Designing a minibinder against RecX, one mutation at a time

A tyrosine projects from a helix of RecX, its broad ring and hydroxyl group standing out among the small alanines nearby. This regulatory protein from Actinomycetaceae is our target, and the starting design is an 87-residue helical minibinder that lies across the tyrosine. Every structure and binding outcome here comes from prediction, and nothing has been measured.

The target sequence, which may be only part of the full protein: MAHYSDTDTGDGRSRAASYARRGARSQRGVRKGRDLESLSEEEQLHRARDIVYRQLGMMDRSRYQLSQALHTRQVPEVVAERVLHEFEVAGYIDDAKFARVLTAVRRRDKNASRRAIAAELRRKGVAADLVEETLAEISPDAELDSAVQLAVKKLRSASGKPETLAQRTYAMLARRGFTAEQCAQALRQARALLLDEGTAEETGDDGYGYAAEGTVAE

The starting binder: SEEEFRRLPREVRRQIKKEAEEMSLQEVLAGLLSDEQLRALAEVYAMIESGESKEEIERKIEEALRKFPDSAVLQNVLRELRERVRQ

In silico complex, binder last:
């Protein structure tokens, strides 16, 4: 980022003097990042690689996220694409792995719907076909169970008007990206679970049948 | 096995609850929508089942969306139907 002396003609054997001039100037009038276009292609590549290394060291990133990081730091597109390709070939950028890890975390931590995860993956630049492949592995039963867990939590809430709670629970699930059928089924199942929970708590029984209650005269 | 059948009142209750879960989306919506909203939705379903054109079905859906802007439940169902029809 710092300015080098324009008279550095041979290779850099005068780096001490050049470095001193750059240091003084970079403190007062040189904006960070403005000089990347003025650097040689070799220097641009070196800096771009350092940016990508640092980004990947902090957390998993999609290729698009790394591209945006390079763009924000004013790396020319030709250089950025070249470096991203290098890291892809080397296996350091793997959007399929990125998509799988993100999906697992969102489902575990937030009970997220397929639609919500798809939107996040697309926003992070994962290719559409890869988003579809990743989400196809979520079974319909697992997704419905996520909606049921969220509905149970909402129905147990003491806030708001009880007469509208079913509508608000449905609406909450819809905003989270569940299908209309999933919202309806989750609401019904959550109500059934809460009813069954109250029945089991009241009696402490093992779930007798009608015959187990001893009524034989029907 | 007869004891197991007789002991199924909890299992029978669970099965009844499962069957209620599998009730049509329309039956759940009967508890969440007004009669007027249910009629509008039923008309869209009838058009789909009878094989009306995609254009006619979409036009009916958009009419219903405009007529009932305040029902989050109906809006959600109608928008989903519109997407399915477009496919």
């Amino acid at each position: 980022m710092a300015h080098y002396s324009d008279t550095d003609t041979g290779d850099g054997r005068s780096r001490a003097a050049s470095y001193a001039r750059r240091g003084a100037r970079s403190q007062r009038g040189v904006r960070k990042g403005r000089d990347l276009e003025s650097l040689s292609e070799e220097e641009q590549l070196h800096r771009a690689r350092d940016i990508v290394y640092r980004q990947l060291g902090m957390m998993d990133r999609s290729r698009y996220q790394l591209s945006q990081a390079l763009h924000t730091r004013q790396v020319p597109e030709v250089v950025a694409e070249r470096v991203l390709h290098e890291f892809e070939v080397a296996g350091y950028i793997d959007d399929a792995k990125f998509a799988r890890v993100l999906t697992a975390v969102r489902r575990r931590d937030k009970n997220a719907s397929r639609r919500a995860i798809a939107a996040e993956l697309r926003r992070k630049g994962v290719a559409a076909d890869l988003v579809e492949e990743t989400l196809a592995e979520i079974s319909p039963d697992a997704e419905l169970d996520s909606a049921v867990q969220l509905a149970v939590k909402k129905l147990r809430s003491a806030s708001g008007k009880p007469e509208t709670l079913a509508q608000r629970t449905y609406a909450m699930l819809a905003r989270r990206g569940f299908t209309a059928e999933q919202c309806a089924q989750a609401l019904r199942q959550a109500r059934a679970l809460l009813l069954d929970e109250g029945t089991a708590e009241e009696t402490g029984d093992d779930g007798y049948g009608y015959a187990a209650e001893g009524t034989v005269a029907e | 096995s007869e004891e197991e059948f007789r002991r199924l009142p909890r299992e029978v209750r669970r099965q009844i609850k499962k069957e209620a879960e599998e009730m049509s989306l329309q039956e759940v919506l009967a508890g969440l929508l007004s009669d007027e909203q249910l009629r509008a939705l039923a008309e869209v379903y009838a058009m789909i089942e009878s094989g009306e054109s995609k254009e006619e079905i979409e036009r009916k859906i958009e009419e219903a969306l405009r007529k009932f802007p305040d029902s989050a439940v109906l809006q959600n169902v109608l928008r989903e139907l519109r997407e399915r029809v477009r496919q």

The tyrosine is the target's Y170, and the binder approaches it with helices 2 and 5. On helix 2, L25 rests against the target's A180 and V28 against A184. L32 nestles among the target's A166, Q167, Y170 and L187, and its backbone hydrogen bonds to Q167. On helix 5, V73 leans on Y170, while N76 hydrogen bonds to that tyrosine and touches A174. The binder's E80 forms a salt bridge with the target's R115, lies against T179 and A180, and hydrogen bonds to the A180 backbone.

In each round, a script makes one mutation in the parent sequence, meaning the best design so far, and the result is compared with that parent. Mutations always refer to binder residues.

The first round tries N76F, and here the mutation sharply lowers predicted binding. The asparagine on helix 5 offers the target's Y170 a hydrogen bond while fitting against A174. Phenylalanine is larger and has no polar group to keep that bond. The variant has no reliable bound pose, so bulk and lost polarity are both only suspects. The parent keeps N76.

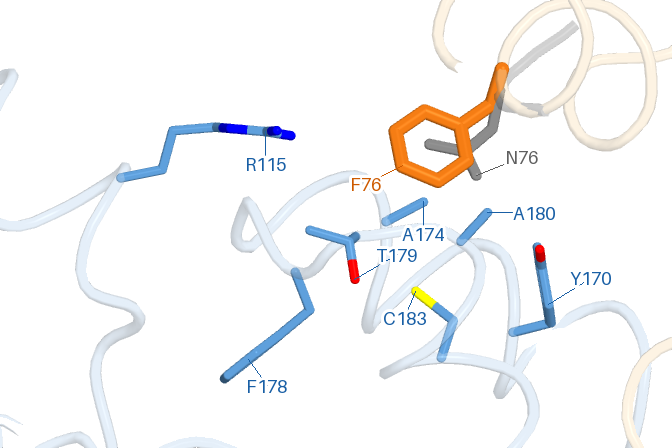
N76F beside the target's Y170, A174 and F178 to A180, with the old side chain in gray, the new one in orange and target residues in blue. In every panel, a dashed line is a polar contact in that particular model; the text follows the consensus of the predictions, so the two can differ.

Next comes N76W, which is also predicted to be far worse than the parent sequence. Tryptophan can donate a hydrogen bond, but from a rigid double ring much bigger than asparagine's amide. The model cannot place this binder with confidence either. Plausibly the space by the target's Y170 and A174 is too small for it, and the mutation is dropped.

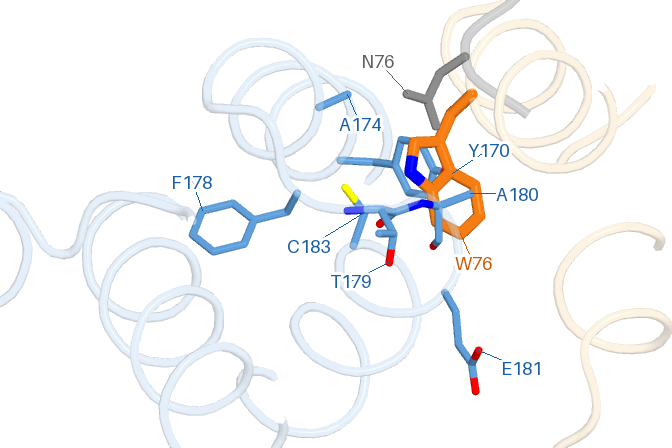
N76W laid onto the parent's pose, near the target's Y170, A174 and F178 to E181.

N76E, when placed in the parent sequence, shifts predicted binding strongly for the worse. Glutamate is polar, but it is longer than asparagine, negatively charged and normally unable to donate a hydrogen bond. No dependable pose emerges. Tucking a charge against the target's Y170 and A174 may cost more than it returns, so polarity alone seems insufficient here. N76 stays.

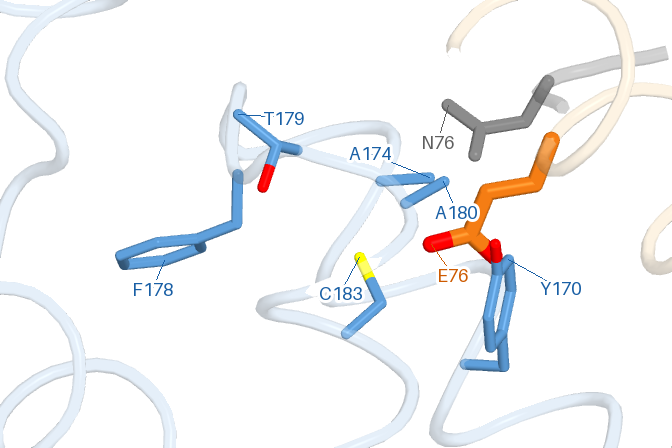
N76E laid onto the parent's pose, with the target's Y170, A174 and F178 to A180.

What V73I produces is weaker predicted binding. Valine on helix 5 touches the target's Y170, and isoleucine, one carbon larger, reaches Q167 as well. The binder also shifts, bringing its L25 against the target's E181 and taking its L32 away from L187. The extra carbon may be nudging an already snug interface out of position. Valine is retained.

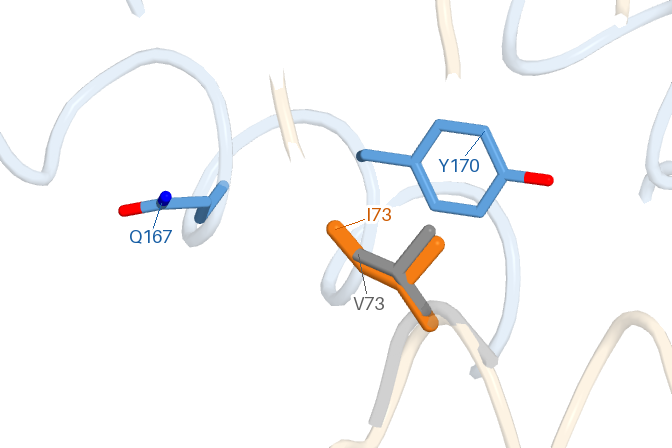
V73I next to the target's Q167 and Y170.

R10A seems to leave predicted affinity about where it was. This position is on helix 2, away from the binding site, and neither arginine nor alanine makes a lasting contact with the target. The pose moves, but removing the positive charge has no clear effect on the outcome. With nothing gained, the parent is unchanged.

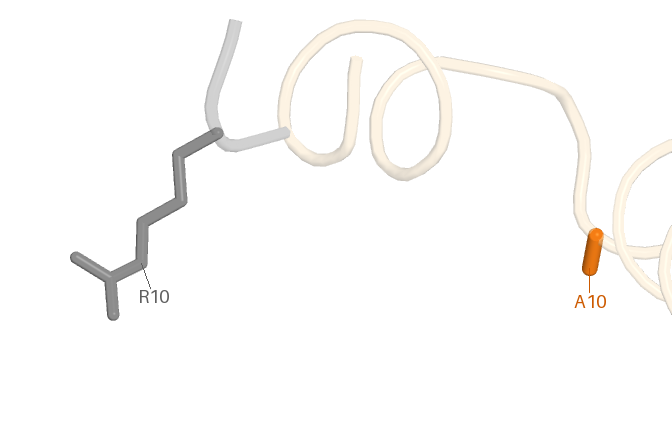
R10A, with the old binder laid onto the new pose and no target residue close enough to draw.

If the binder takes on E27L, its engagement with the target is predicted to be severely impaired. The glutamate on helix 2 only grazes the target's R188, and the leucine variant yields no trustworthy pose. So faint a contact does not explain so large a loss. Longer-range attraction to the arginine may matter, or a polar side chain may suit this edge of the site. E27 is kept.

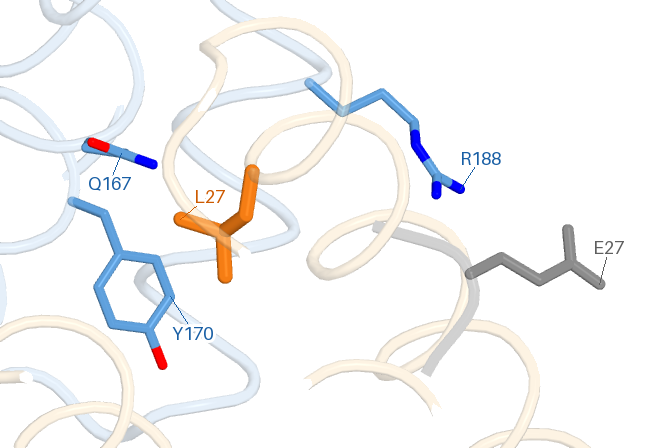
E27L laid onto the parent's pose, with the target's Q167, Y170 and R188.

In the next round, E80D raises predicted binding. Aspartate keeps everything glutamate does on helix 5: the salt bridge with the target's R115, the packing against T179 and A180, and the hydrogen bond to the A180 backbone. The differences appear around it as the pose adjusts. The binder's A72 meets the target's A171, and N76 gains contact with A180 and a hydrogen bond to the F178 backbone, although L32 loses touch with L187.

A likely reading is that the same charge on a side chain one carbon shorter lets helix 5 settle closer to the target. The E80D design becomes the parent sequence.

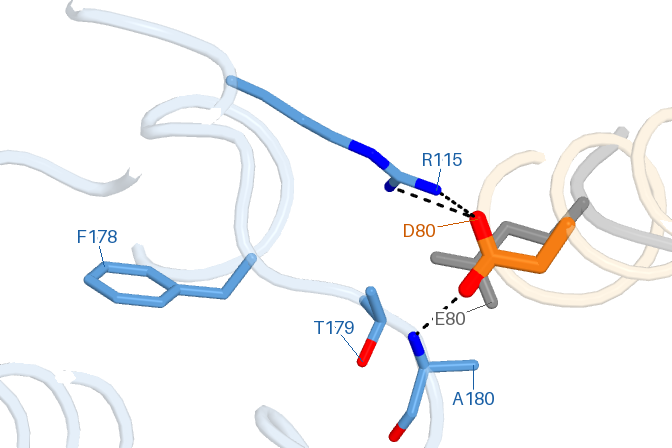
E80D with the target's R115, F178, T179 and A180.

Set against this new parent, V73M is predicted to bind less well. The long, flexible methionine touches the target's Y170 just as valine does, but the binder's L32 loses its own contact with that ring. Salt bridges form from the binder's E27 to the target's R188 and from R84 to E181. Meanwhile, the binder's D80 replaces its E21 as an unwelcome negative neighbor of E181. As with isoleucine, a larger residue at 73 appears to disturb the seating of L32, so V73 remains.

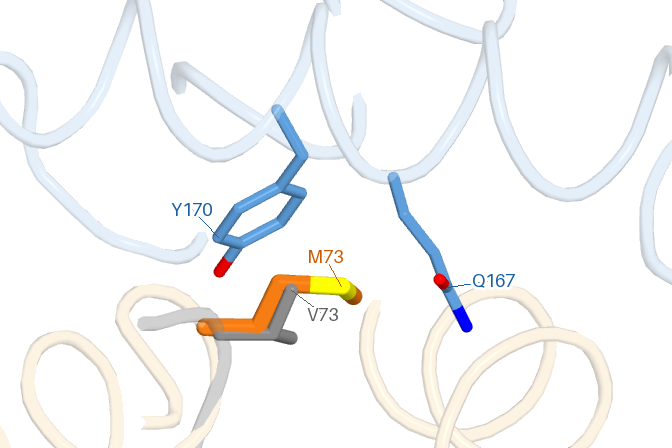
V73M beside the target's Q167 and Y170.

Placing L29M in the parent sequence moves predicted binding in an unfavorable direction. Leucine on helix 2 just brushes the target's Y170, whereas methionine rests against it. The binder's L32 regains the target's L187, but S24 gives up a hydrogen bond to R188. That lost bond may contribute, though the contacts do not clearly explain the decline. The mutation is not carried forward.

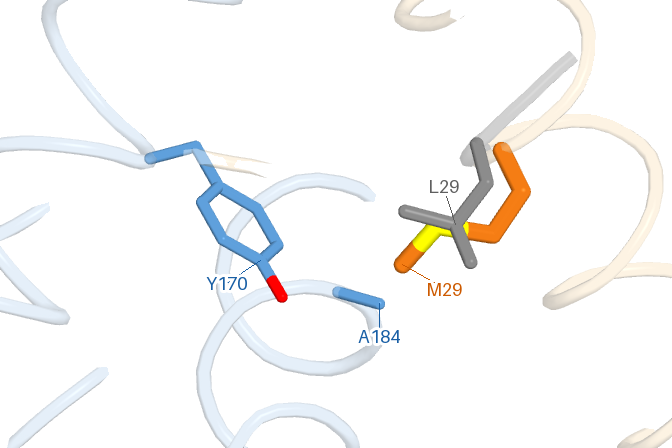
L29M with the target's Y170 and A184.

What L29Q brings is also weaker predicted binding. Where leucine skims the target's Y170, glutamine hydrogen bonds to the A180 backbone and touches A184. The pose shifts, the binder's L25 reaches the target's Q185, and its E21 moves away from the like-charged E181. These changes sound helpful and do not account for the result. Since both replacements add contacts yet fare worse, leucine's branched shape may be supporting the binder's own helices. L29 stays.

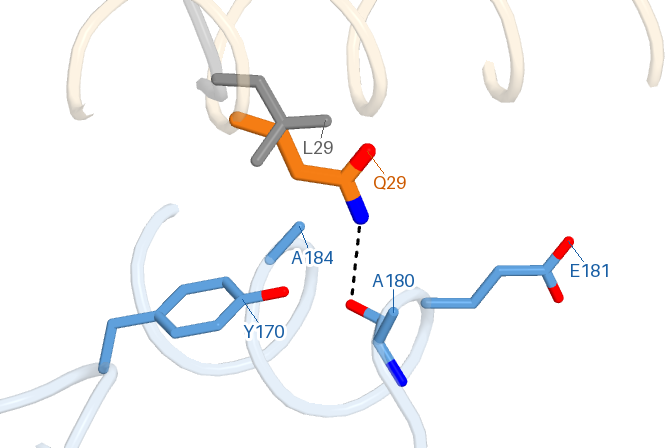
L29Q among the target's Y170, A180, E181 and A184.

L32S seems to diminish predicted affinity greatly. In the parent, this helix 2 leucine fills the space by the target's A166, Q167 and Y170. Serine is small and polar and cannot cover the same surface, and the variant has no convincing bound pose. This suggests that the nonpolar packing at 32 helps anchor the binder. The leucine is kept.

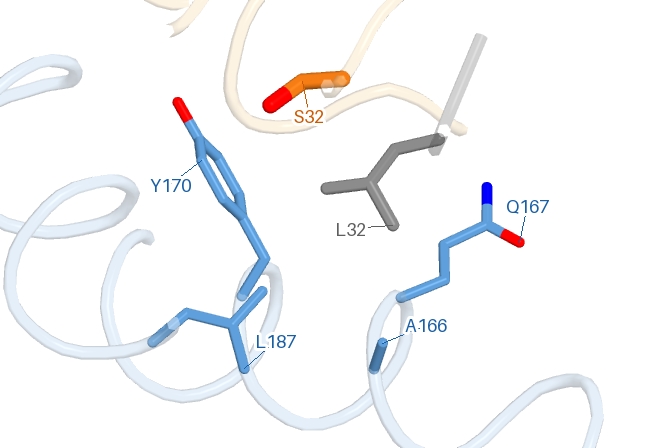
L32S laid onto the parent's pose, with the target's A166, Q167, Y170 and L187.

If the binder adopts N76H, its hold on the target is expected to strengthen. Histidine preserves asparagine's hydrogen bonds to the target's Y170 and the F178 backbone, along with its packing against Y170, A174 and A180, and it adds contact with T179. The hydrogen bond from this position to the A180 backbone goes, as do the contacts of the binder's A72 with A171 and V77 with A180.

Histidine is smaller than phenylalanine or tryptophan and, unlike glutamate, can donate a hydrogen bond and is usually neutral. Those three were tried before E80D, so the comparison is imperfect, but the position appears to suit a compact, uncharged polar side chain. N76H joins E80D in the parent sequence.

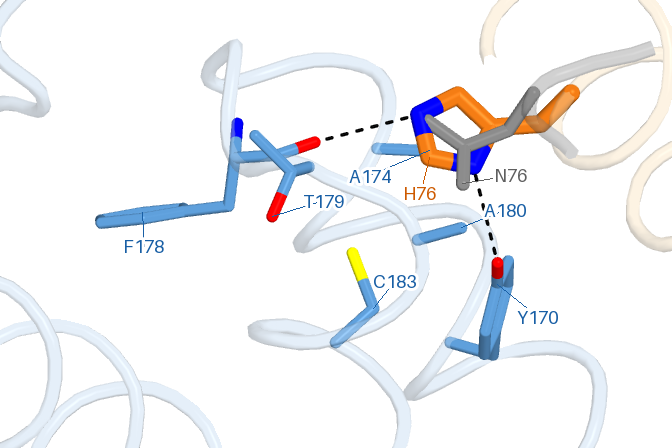
N76H with the target's Y170, A174, F178, T179 and A180.

The following round brings L25F, and here predicted binding rises. Leucine on helix 2 lies over the target's A180 and A184. Phenylalanine keeps both contacts and extends to E181. Alanines leave a low, nonpolar patch on a helix surface, and a flat ring probably covers it more fully than leucine can. The parent sequence now carries E80D, N76H and L25F.

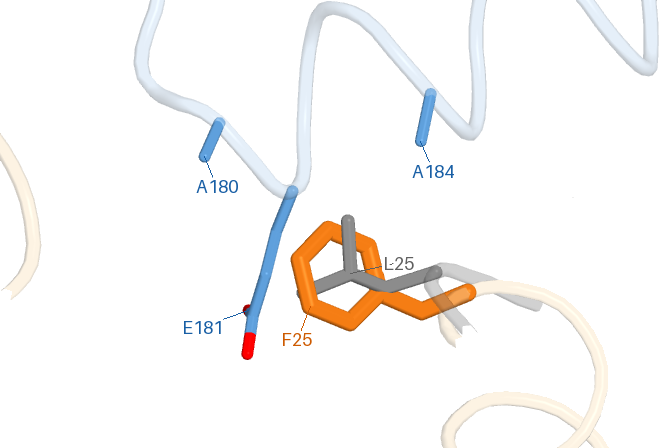
L25F against the target's A180, E181 and A184.

Compared with that parent, L32F is predicted to be far worse. Leucine here contacts the target's A166, Q167, Y170 and L187. Phenylalanine touches the same residues, but the pose shifts and the hydrogen bond from the binder's backbone to Q167 disappears. The rigid ring may prop this part of helix 2 away from the target. Together with the serine result, this suggests that position 32 needs the right size and shape as well as a nonpolar character. L32 stays.

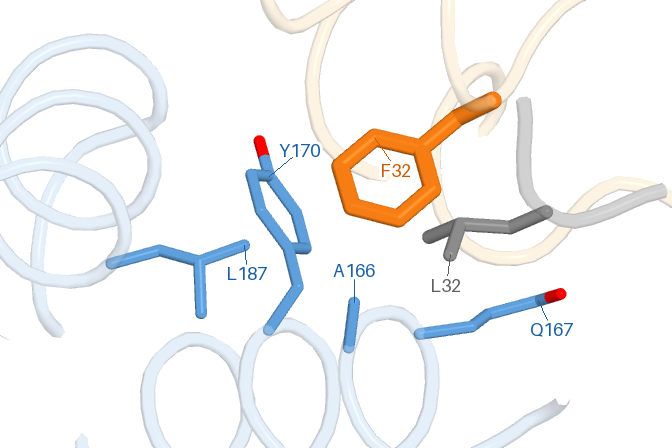
L32F among the target's A166, Q167, Y170 and L187.

A20L, introduced into the parent sequence, leaves predicted binding roughly unchanged. Alanine on helix 2 has no stable contact with the target, while leucine reaches its R191. The binder's R13 and I16 also meet the target's L195, and R13 hydrogen bonds to the G198 backbone, but the salt bridge from the binder's R84 to E181 is lost. These peripheral gains may be worth little, or may be offset by that loss. The parent keeps A20.

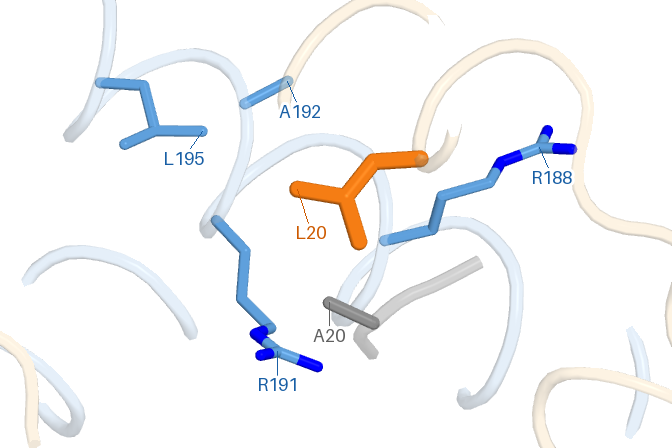
A20L, with the old binder laid onto the new pose, near the target's R188, R191, A192 and L195.

What Q15R yields is essentially unaltered predicted binding. Neither glutamine nor arginine at this helix 2 position stays in contact with the target, so the added positive charge has no evident partner. The mutation is left out.

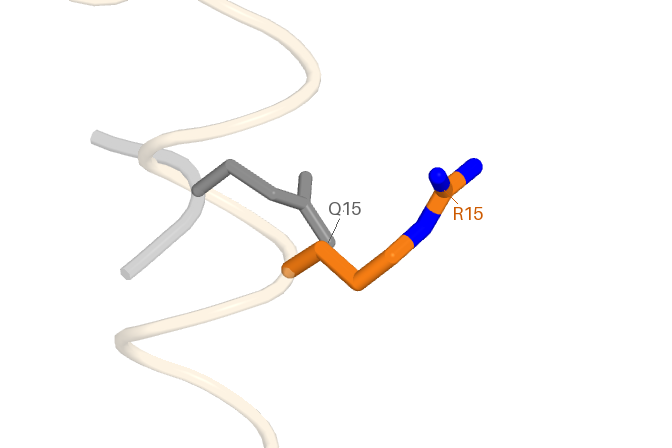
Q15R, with the old binder laid onto the new pose and no target residue within drawing range.

D80L seems to cut predicted affinity drastically. Leucine still lies against the target's T179 and A180, but it can form neither the salt bridge with R115 nor the hydrogen bond to the A180 backbone. Glutamate and aspartate both make those interactions, which points to the carboxylate as the valuable feature at this position. D80 is retained.

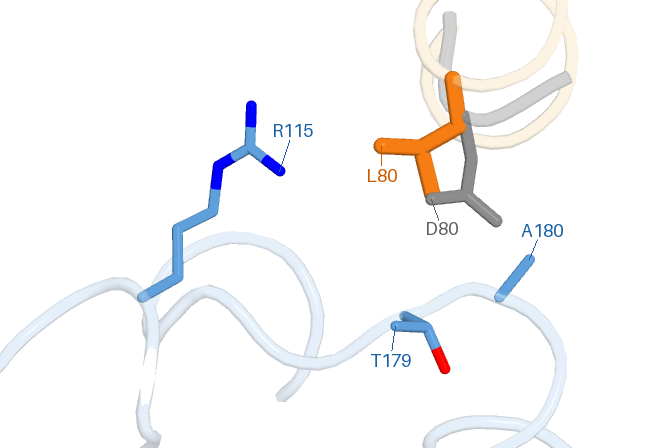
D80L with the target's R115, T179 and A180.

The best design overall carries L25F, N76H and E80D. It is predicted to bind far better than the starting design, and its interface is modelled with confidence.

The final sequence: SEEEFRRLPREVRRQIKKEAEEMSFQEVLAGLLSDEQLRALAEVYAMIESGESKEEIERKIEEALRKFPDSAVLQHVLRDLRERVRQ

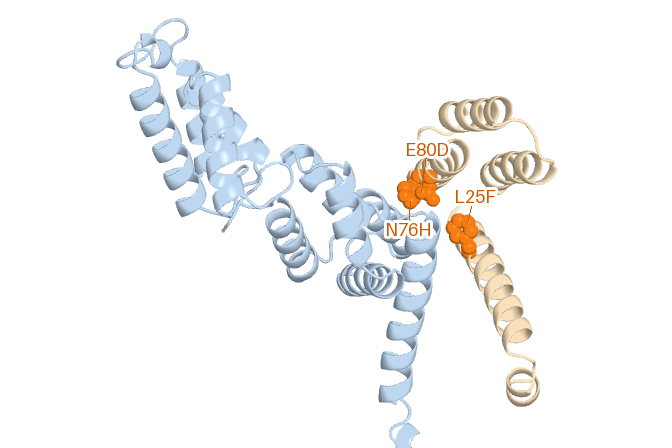
The whole final complex, with the target in pale blue, the binder in pale orange and the side chains that differ from the start as orange spheres.

The predictions favor a binder that surrounds the target's Y170 with closely fitted side chains. That means leucine at 32, against A166, Q167, Y170 and L187 with its backbone bonded to Q167, and a small valine at 73. At 76 they favor histidine, which hydrogen bonds to Y170 and the F178 backbone. Position 80 does best with a short acid that reaches R115 and the A180 backbone. The target's A180 and A184 suit nonpolar cover, from an aromatic ring at 25 with V28 alongside. At the rim, the binder's S24, E83 and R84 pair with the target's R188, R115 and E181 respectively, though none is tested by mutation.

The predictions argue against larger residues at 73, serine or phenylalanine at 32, and big aromatics or glutamate at 76. They also favor keeping L29 and the acids at 27 and 80, while the changes tried at 10, 15 and 20 offer no clear benefit. On this target, extra contacts alone are a poor guide, and the designs predicted to bind best refine the fit while preserving the polar links to Y170, Q167 and R115.